Researcher: The binder covers a face of a dirigent protein from Panicoideae grasses, where strands and loops present nonpolar side chains among polar and charged ones.

The target sequence is MASEKGAYFEISTVTMPQKEVRMTLYVHQVVSGAKKNQQVVVPKQPIGFGVIAANDWTVFDGTGTGANLVGNARGMHLCGAMNGETWNIYFDLIFNNGRFKGSSLKLLGSIGPAEGEWAIVGGTGEFSLAQGVVAYKKVQDSDGTNIRELKFRVFYTPLKA

The starting binder is HRRGSSMAQMLLEMFQSMLQDMEEQYEAMREEIEKGGPTPEQREQLEQMQEEIEYYREMLEDYIEENGLPR

Predicted complex (target, then binder):
Amino acid sequence: MASEKGAYFEISTVTMPQKEVRMTLYVHQVVSGAKKNQQVVVPKQPIGFGVIAANDWTVFDGTGTGANLVGNARGMHLCGAMNGETWNIYFDLIFNNGRFKGSSLKLLGSIGPAEGEWAIVGGTGEFSLAQGVVAYKKVQDSDGTNIRELKFRVFYTPLKA
Amino acid sequence: HRRGSSMAQMLLEMFQSMLQDMEEQYEAMREEIEKGGPTPEQREQLEQMQEEIEYYREMLEDYIEENGLPR
Repeated sequence: MASEKGAYFEISTVTMPQKEVRMTLYVHQVVSGAKKNQQVVVPKQPIGFGVIAANDWTVFDGTGTGANLVGNARGMHLCGAMNGETWNIYFDLIFNNGRFKGSSLKLLGSIGPAEGEWAIVGGTGEFSLAQGVVAYKKVQDSDGTNIRELKFRVFYTPLKA
Repeated sequence: HRRGSSMAQMLLEMFQSMLQDMEEQYEAMREEIEKGGPTPEQREQLEQMQEEIEYYREMLEDYIEENGLPR
């Protein structure tokens, strides 16, 4: 295996197989009320383009009373279209419980009215070098609470076997 | 119906929640300060909070009207 080394670096060629995980998770956005988990941090006049909200949305492995909290989608969402119709998301999905505890996925994308996709642009821990997609679909919408089903396809290369 | 503006409904709810928080903070501070006899600085702070609340209340009313949103 060829390598090159300098004073502050070493370059080598590696071959590492990727893993794929498919998983379905449920993210809860609570816009108002005692359990709200987001806040407008940059309001705008007129309301719309340029509004930023910070969020700490909860992520579960199911929708019923037996569902387990497995992580949090933390970050922000920005109304990034001048017509006020698009929310751009910038999330750090942190796993605090379960099989992937201690890892994270980095998500970018936008939220449409019912469904769409988010890009997985990276990760940490077991999800190092992650890429992939999240297909989201709103499955509940009542009284300031939105639940979205997130179907992940994650391709990643753990740095250590 | 205004269902095609789901983003507008979300923004309305987010700002209503923000305004409610501001109103609750104002009222809590007003009650605490009035128990102890407010200082000039505390009165000015309450006035600034009240002005900010009214600013956002007016902005929200305009938004509701412009977007045909339910109250």

Modeller: Its first helix lies across target V31, V40, V51 and W87, and its second meets the target loop from P43 to I47. All structures and outcomes here are computed, and none has been measured. Swaps are always in the binder, and the partners they touch belong to the target.

Researcher: Binder L60 grazes I47, and Y63 rests against it. Does L60→Q + Y63→R improve binding over the starting design?

Modeller: No, predicted binding declines sharply, with no reliable placement on the target. Polar side chains probably cover the nonpolar I47 poorly, though either swap could be responsible.

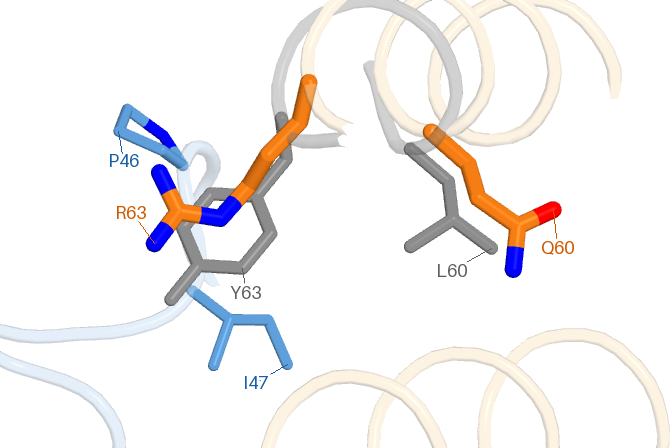
L60→Q + Y63→R beside target P46 and I47, with old side chains gray, new ones orange and target residues blue. In every panel, a dashed line is a polar contact in that particular model; the discussion ignores those that don't recur across predictions.

Researcher: Binder Y56 lies against P43. If Y56→V + L60→R were made, again replacing the leucine near I47, would binding suffer?

Modeller: Yes, it is predicted to suffer, and the pose becomes uncertain. Valine may be too short to cover the proline, and arginine puts charge near I47.

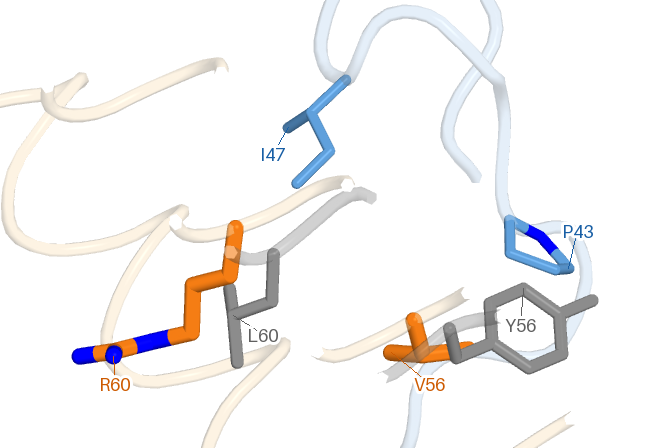
Y56→V + L60→R near target P43 and I47.

Researcher: Binder L11 touches I47, V51 and W87, while Y56 meets P43. Is L11→M + Y56→W expected to enhance or reduce affinity?

Modeller: It is expected to enhance it greatly, making this the running best. M11 keeps leucine's partners and adds G48 and C79, while W56 spreads across P43, K44 and Q45. Binder S5 gains a hydrogen bond to E85, though M59 leaves I47. Flexible methionine probably reaches further into the nonpolar patch, and the larger ring covers more loop, but their shares can't be separated.

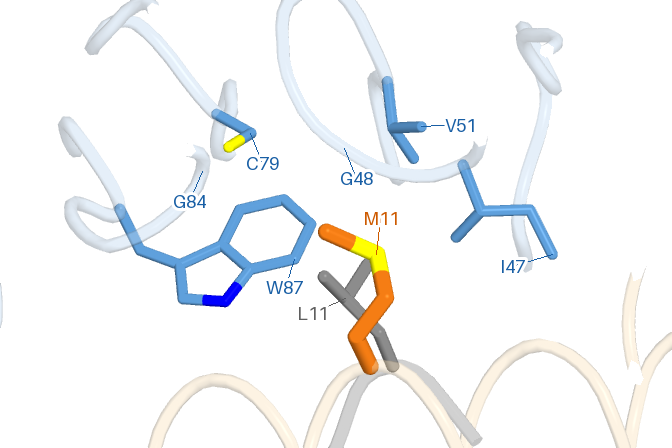
L11→M among target I47, G48, V51, C79 and W87.

Researcher: Binder F15 touches V40, P43, I47 and V51. Y55 hydrogen-bonds to Q45, M59 leans on it, and W56 covers P43 to Q45. Would F15→Y + Y55→E + W56→N + M59→A bind less well than the running best?

Modeller: No, about as well in the prediction, so it isn't kept. Y15 leaves V40 but hydrogen-bonds to the K44 backbone, and A59 touches Q45 and I47. E55 and N56 only skim the loop, and the S5 bond and M11's contact with G48 go. Gains may offset losses, and tryptophan at 56 appears dispensable in this combination.

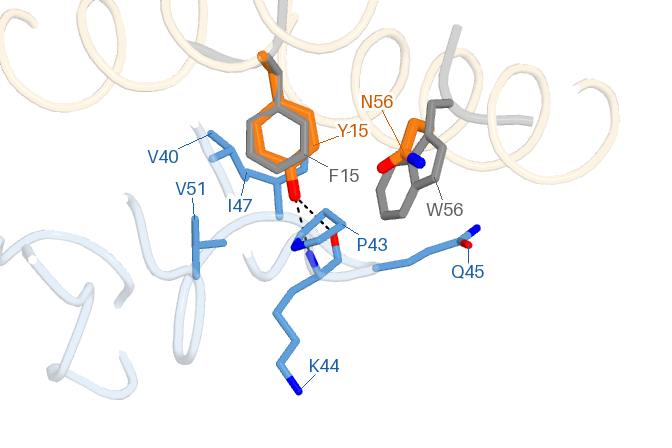
F15→Y + W56→N beside target V40, P43, K44, Q45, I47 and V51.

Researcher: Binder M10 rests on W87, and F15 on V40, P43, I47 and V51. Is M10→E + F15→W something I'd regret ordering?

Modeller: Probably; modelled binding gets much worse. E10 trades W87 for a salt bridge with R148, W15 keeps phenylalanine's partners, and binder S17 loses its hydrogen bond to the V31 backbone. The salt bridge may not repay uncovering W87, or the bulkier ring may fit awkwardly.

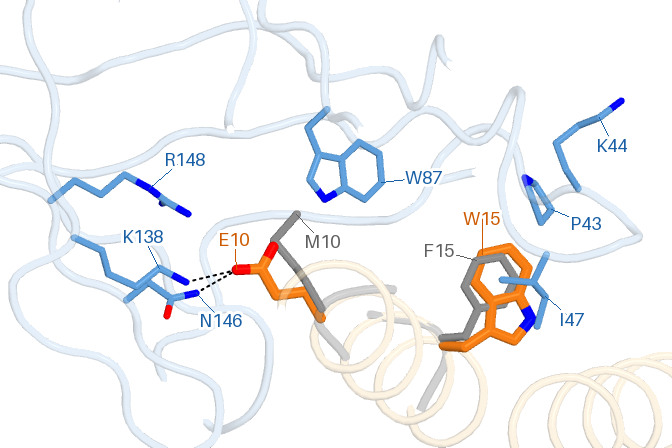
M10→E + F15→W near target P43, I47, W87 and R148.

Researcher: Binder M14 sits against V31, V40 and W87, and Y63 against I47. Does M14→R + Y63→H improve on the running best?

Modeller: No, computed binding falls steeply, and no dependable pose emerges. Burying arginine's charge among nonpolar residues is a likely cost, and histidine may cover I47 less well.

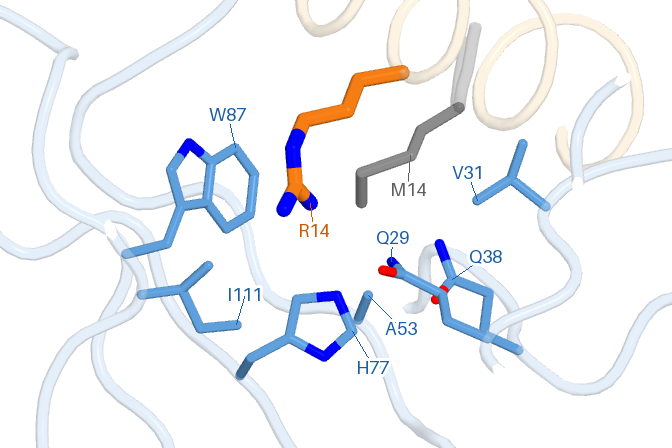
M14→R among target V31, Q38, A53, H77 and W87.

Researcher: Binder S6 brushes P113, while S17 touches S32 and hydrogen-bonds to K36 and the V31 backbone. Y55 bonds to Q45, and W56 covers P43 to Q45. Would binding suffer with S6→K + S17→N + Y55→E + W56→Q?

Modeller: Yes, badly, by the prediction. K6 pairs with D141, and N17 keeps S32 and K36 but loses the backbone bond. E55 and Q56 make no lasting contact. Releasing the loop may matter, although similar swaps there were tolerated alongside Y15 and A59.

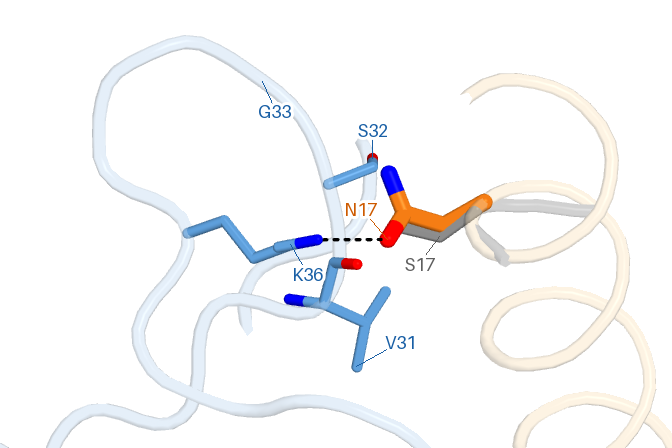
S17→N beside target V31, S32 and K36.

Researcher: Binder M11 touches I47, G48, V51, C79 and W87. E13 grazes V31 and G144, Y55 bonds to Q45, and L60 brushes I47. Should M11→L + E13→D + Y55→R + L60→E enhance or reduce affinity?

Modeller: It is expected to reduce it heavily, leaving no trustworthy pose. Leucine presumably gives up methionine's reach, but the starting design docked with it, so the other swaps probably contribute, perhaps through charge near I47.

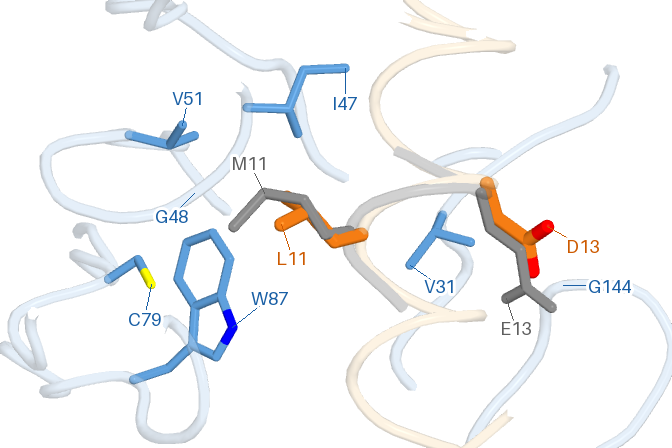
M11→L + E13→D near target V31, I47, V51, C79, W87 and G144.

Researcher: With binder M10 on W87 and E13 just reaching V31 and G144, would M10→H + E13→I bind less well than the running best?

Modeller: No, predicted binding is about equal, and the running best stays. H10 leaves W87, touches V31 and hydrogen-bonds to Q29. I13 lies against V31, D143 and G144. Binder W56 picks up I47, and S5 loses its bond to E85. The changes seem to balance.

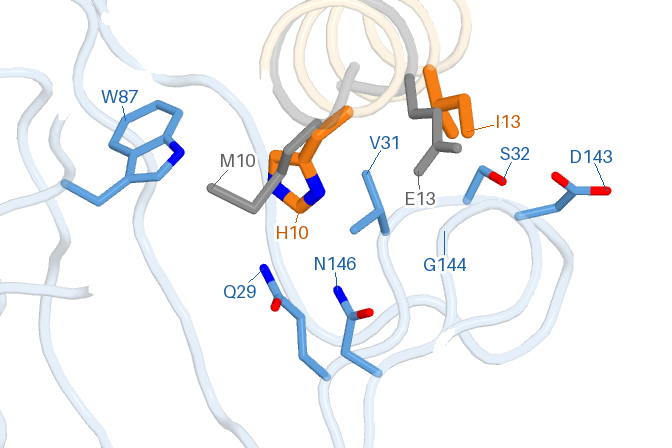
M10→H + E13→I near target Q29, V31, W87, D143 and G144.

Researcher: Binder M10 and M14 both touch W87, and M14 also meets V31 and V40. Would I regret ordering M10→Y + M14→L?

Modeller: No, it improves predicted binding and becomes the running best. Y10 lies against V31, H77 and W87 and hydrogen-bonds to Q29, Q38 and H77. L14 keeps V40 and W87, exchanging V31 for A53. Binder M7 gains P113, while Y55 loses its bond to Q45. Tyrosine plausibly suits this mixed site by offering both a ring and a hydroxyl, though leucine may share the credit.

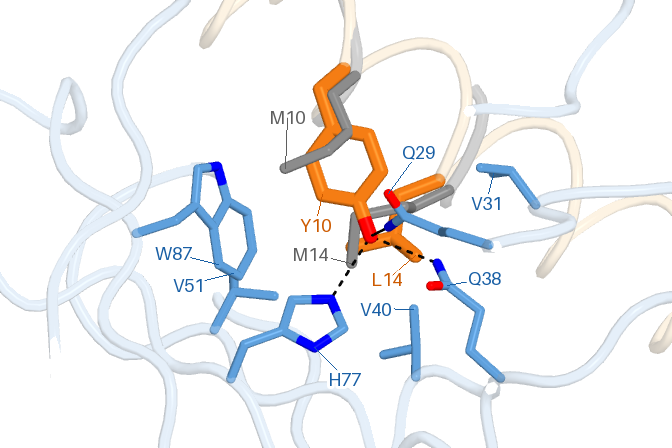
M10→Y + M14→L among target Q29, V31, Q38, V40, H77 and W87.

Researcher: Binder M11 spans I47, G48, V51, C79 and W87, and L14 meets V40, A53 and W87. M59 touches Q45, and L60 skims I47. Does M11→I + L14→H + M59→L + L60→Q improve binding?

Modeller: No, it is predicted to decline markedly, with no convincing placement. A branched residue at 11 and a polar ring at 14 could both disturb the nonpolar core, but neither is isolated.

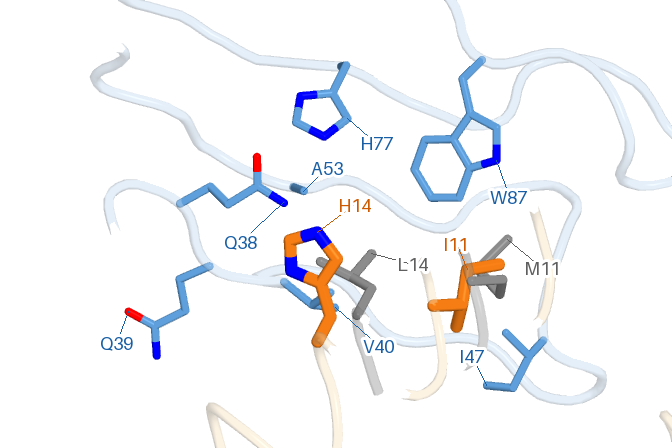
M11→I + L14→H near target V40, I47, A53 and W87.

Researcher: Binder Y10 bonds to Q29, Q38 and H77 and touches V31 and W87, beside M11 in its nonpolar patch. Would binding suffer with Y10→Q + M11→I?

Modeller: Yes, the predicted loss is large. Q10 loses those hydrogen bonds and merely brushes W87 and K138, while I11 retains only W87. Binder M7 and S17 come away from P113 and S32, respectively. Glutamine lacks the ring and isoleucine the reach, which probably loosens the first helix.

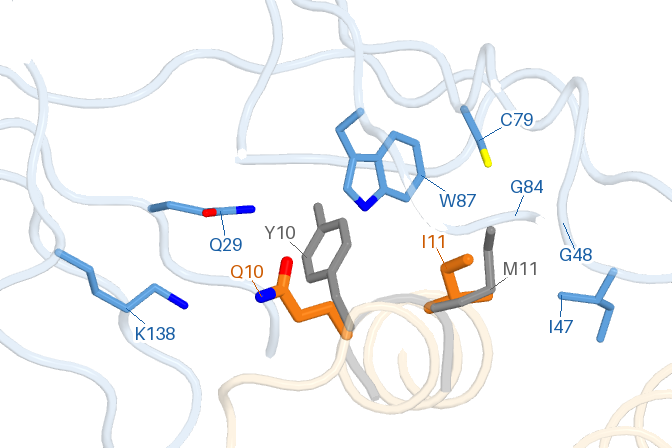
Y10→Q + M11→I near target Q29, I47, C79, W87 and K138.

Researcher: Binder M7 touches E85 and P113, E13 grazes V31, and M59 meets Q45. S17 touches S32 and bonds to K36 and the V31 backbone. Is M7→A + E13→R + S17→A + M59→A expected to enhance or reduce affinity?

Modeller: It is expected to enhance it, and this becomes the running best. R13 forms salt bridges with D141 and D143. A7 keeps E85, A17 keeps S32 without the hydrogen bonds, and both A59 and binder L60 settle against I47. Replacing an acid with a base beside the aspartates is an appealing explanation, though the alanines may also let the helices sit closer.

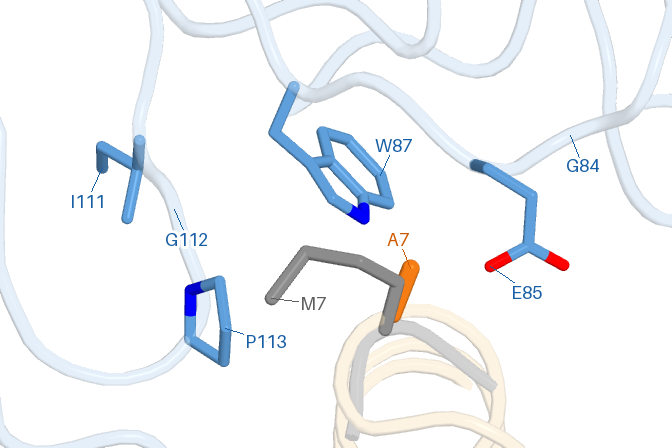
M7→A near target E85, W87 and P113.

Researcher: Binder R13 pairs with D141 and D143, and D21 with K36. Would R13→A + D21→Y bind less well than the running best?

Modeller: Yes, far less well in the model, which finds no secure pose. Both swaps remove charge pairing that probably positions the helix. Earlier designs docked without R13, so its loss is unlikely to be the whole story.

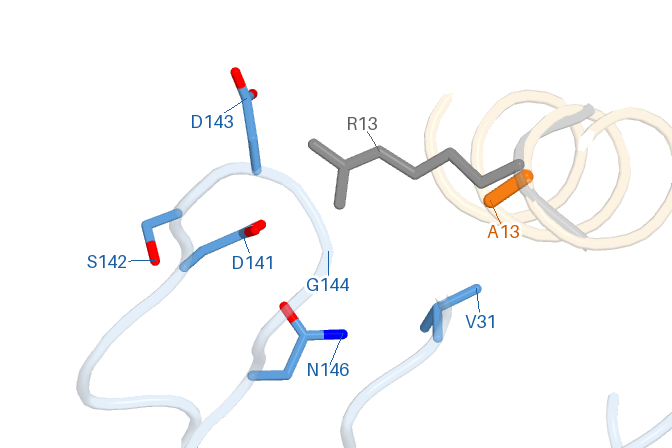
R13→A near target D141 and D143, with the variant laid onto the earlier design's pose.

Researcher: Binder S5 bonds to E85, and Y10 to Q29, Q38 and H77. F15 touches P43, I47 and V51, and A59 meets I47. Is S5→K + Y10→D + F15→M + A59→Q an order I'd regret?

Modeller: Probably; computed binding is much poorer. K5 finds no stable partner. D10 pairs with K138 but sits near the like-charged D141. M15 and Q59 touch only I47, and binder L14 and L60 lose A53 and I47, respectively. Removing the aromatic rings likely costs more than the salt bridge returns.

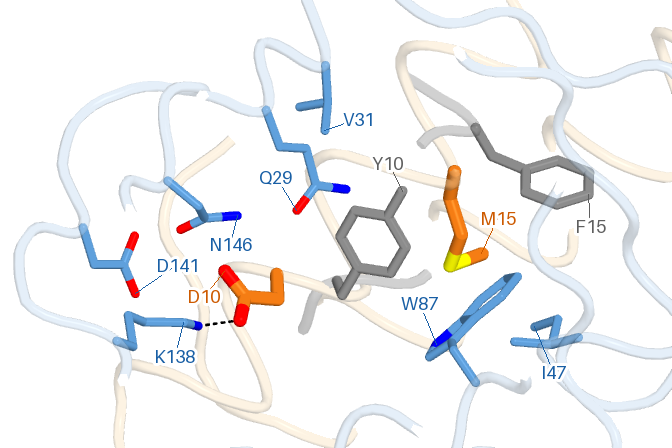
Y10→D + F15→M near target Q29, I47, W87, K138 and D141.

Researcher: Binder L14 sits against V40, A53 and W87, and L60 against I47. Does L14→W + L60→V improve on the running best?

Modeller: No, predicted binding drops a long way. W14 adds Q38, Q39 and H77, but binder Y10 loses V31 and its bond to Q38, and A17 leaves S32. V60 scarcely reaches I47. Tryptophan seems to crowd its neighbour, so touching more need not mean fitting better.

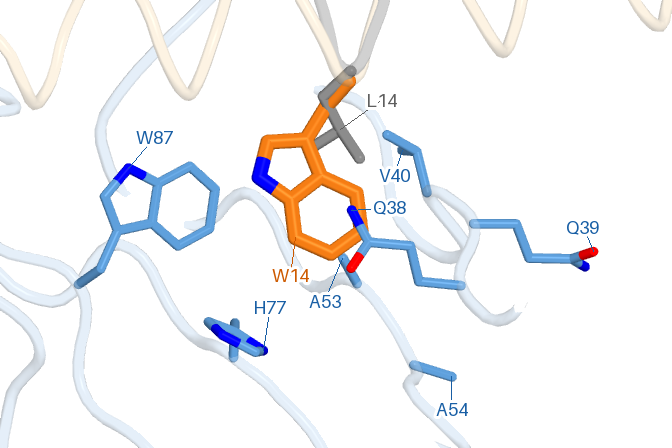
L14→W among target Q38, Q39, V40, A53, H77 and W87.

Researcher: Binder I33 and E58 have no persistent target contacts. If I33→M + E58→V were made, would binding suffer?

Modeller: No, it is predicted to hold steady, and the swaps aren't kept. Neither new residue engages the target, which probably explains the indifference.

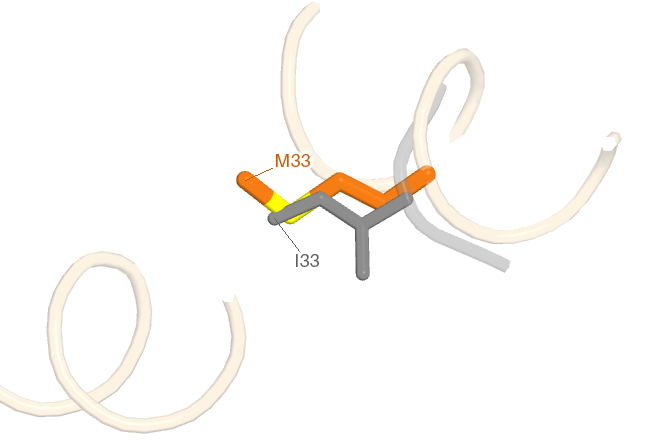
I33→M, with no target residue close enough to draw.

Researcher: Which design is best overall, and what does this target want?

Modeller: The best carries M7→A + M10→Y + L11→M + E13→R + M14→L + S17→A + Y56→W + M59→A. It has a confidently modelled interface and is predicted to bind far better than the start.

Its sequence is HRRGSSAAQYMLRLFQAMLQDMEEQYEAMREEIEKGGPTPEQREQLEQMQEEIEYWREALEDYIEENGLPR

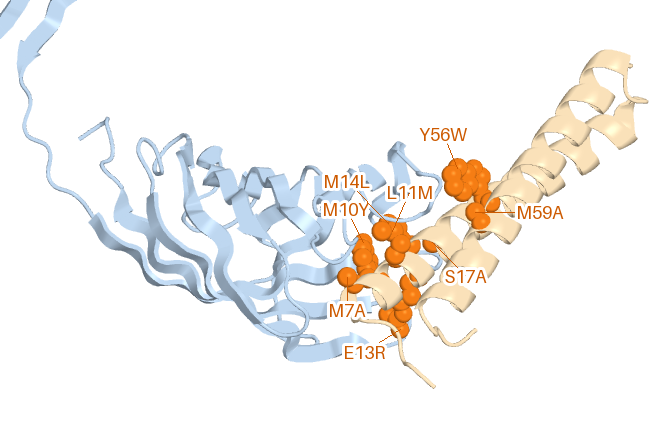
The whole final complex, with the target pale blue, the binder pale orange and side chains that differ from the start as orange spheres.

Modeller: The predictions favor a nonpolar core on the binder's first helix: flexible methionine at 11 reaching C79 and W87, moderately sized leucine at 14, and phenylalanine at 15 against P43, I47 and V51, with M18 on V40 and P43. At the core's edge they favor tyrosine at 10, whose hydroxyl can meet Q29, Q38 and H77. Further out they favor matched charges, with binder R13 facing D141 and D143 and binder D21 facing K36. Alanine suffices at 7, 17 and 59, while binder W56, L60 and Y63 cover the target loop from P43 to I47.

They argue against acids at 10, isoleucine at 11, charged, polar or oversized residues at 14, and polar replacements at 60 and 63. Because every variant combines swaps, these preferences remain inferences.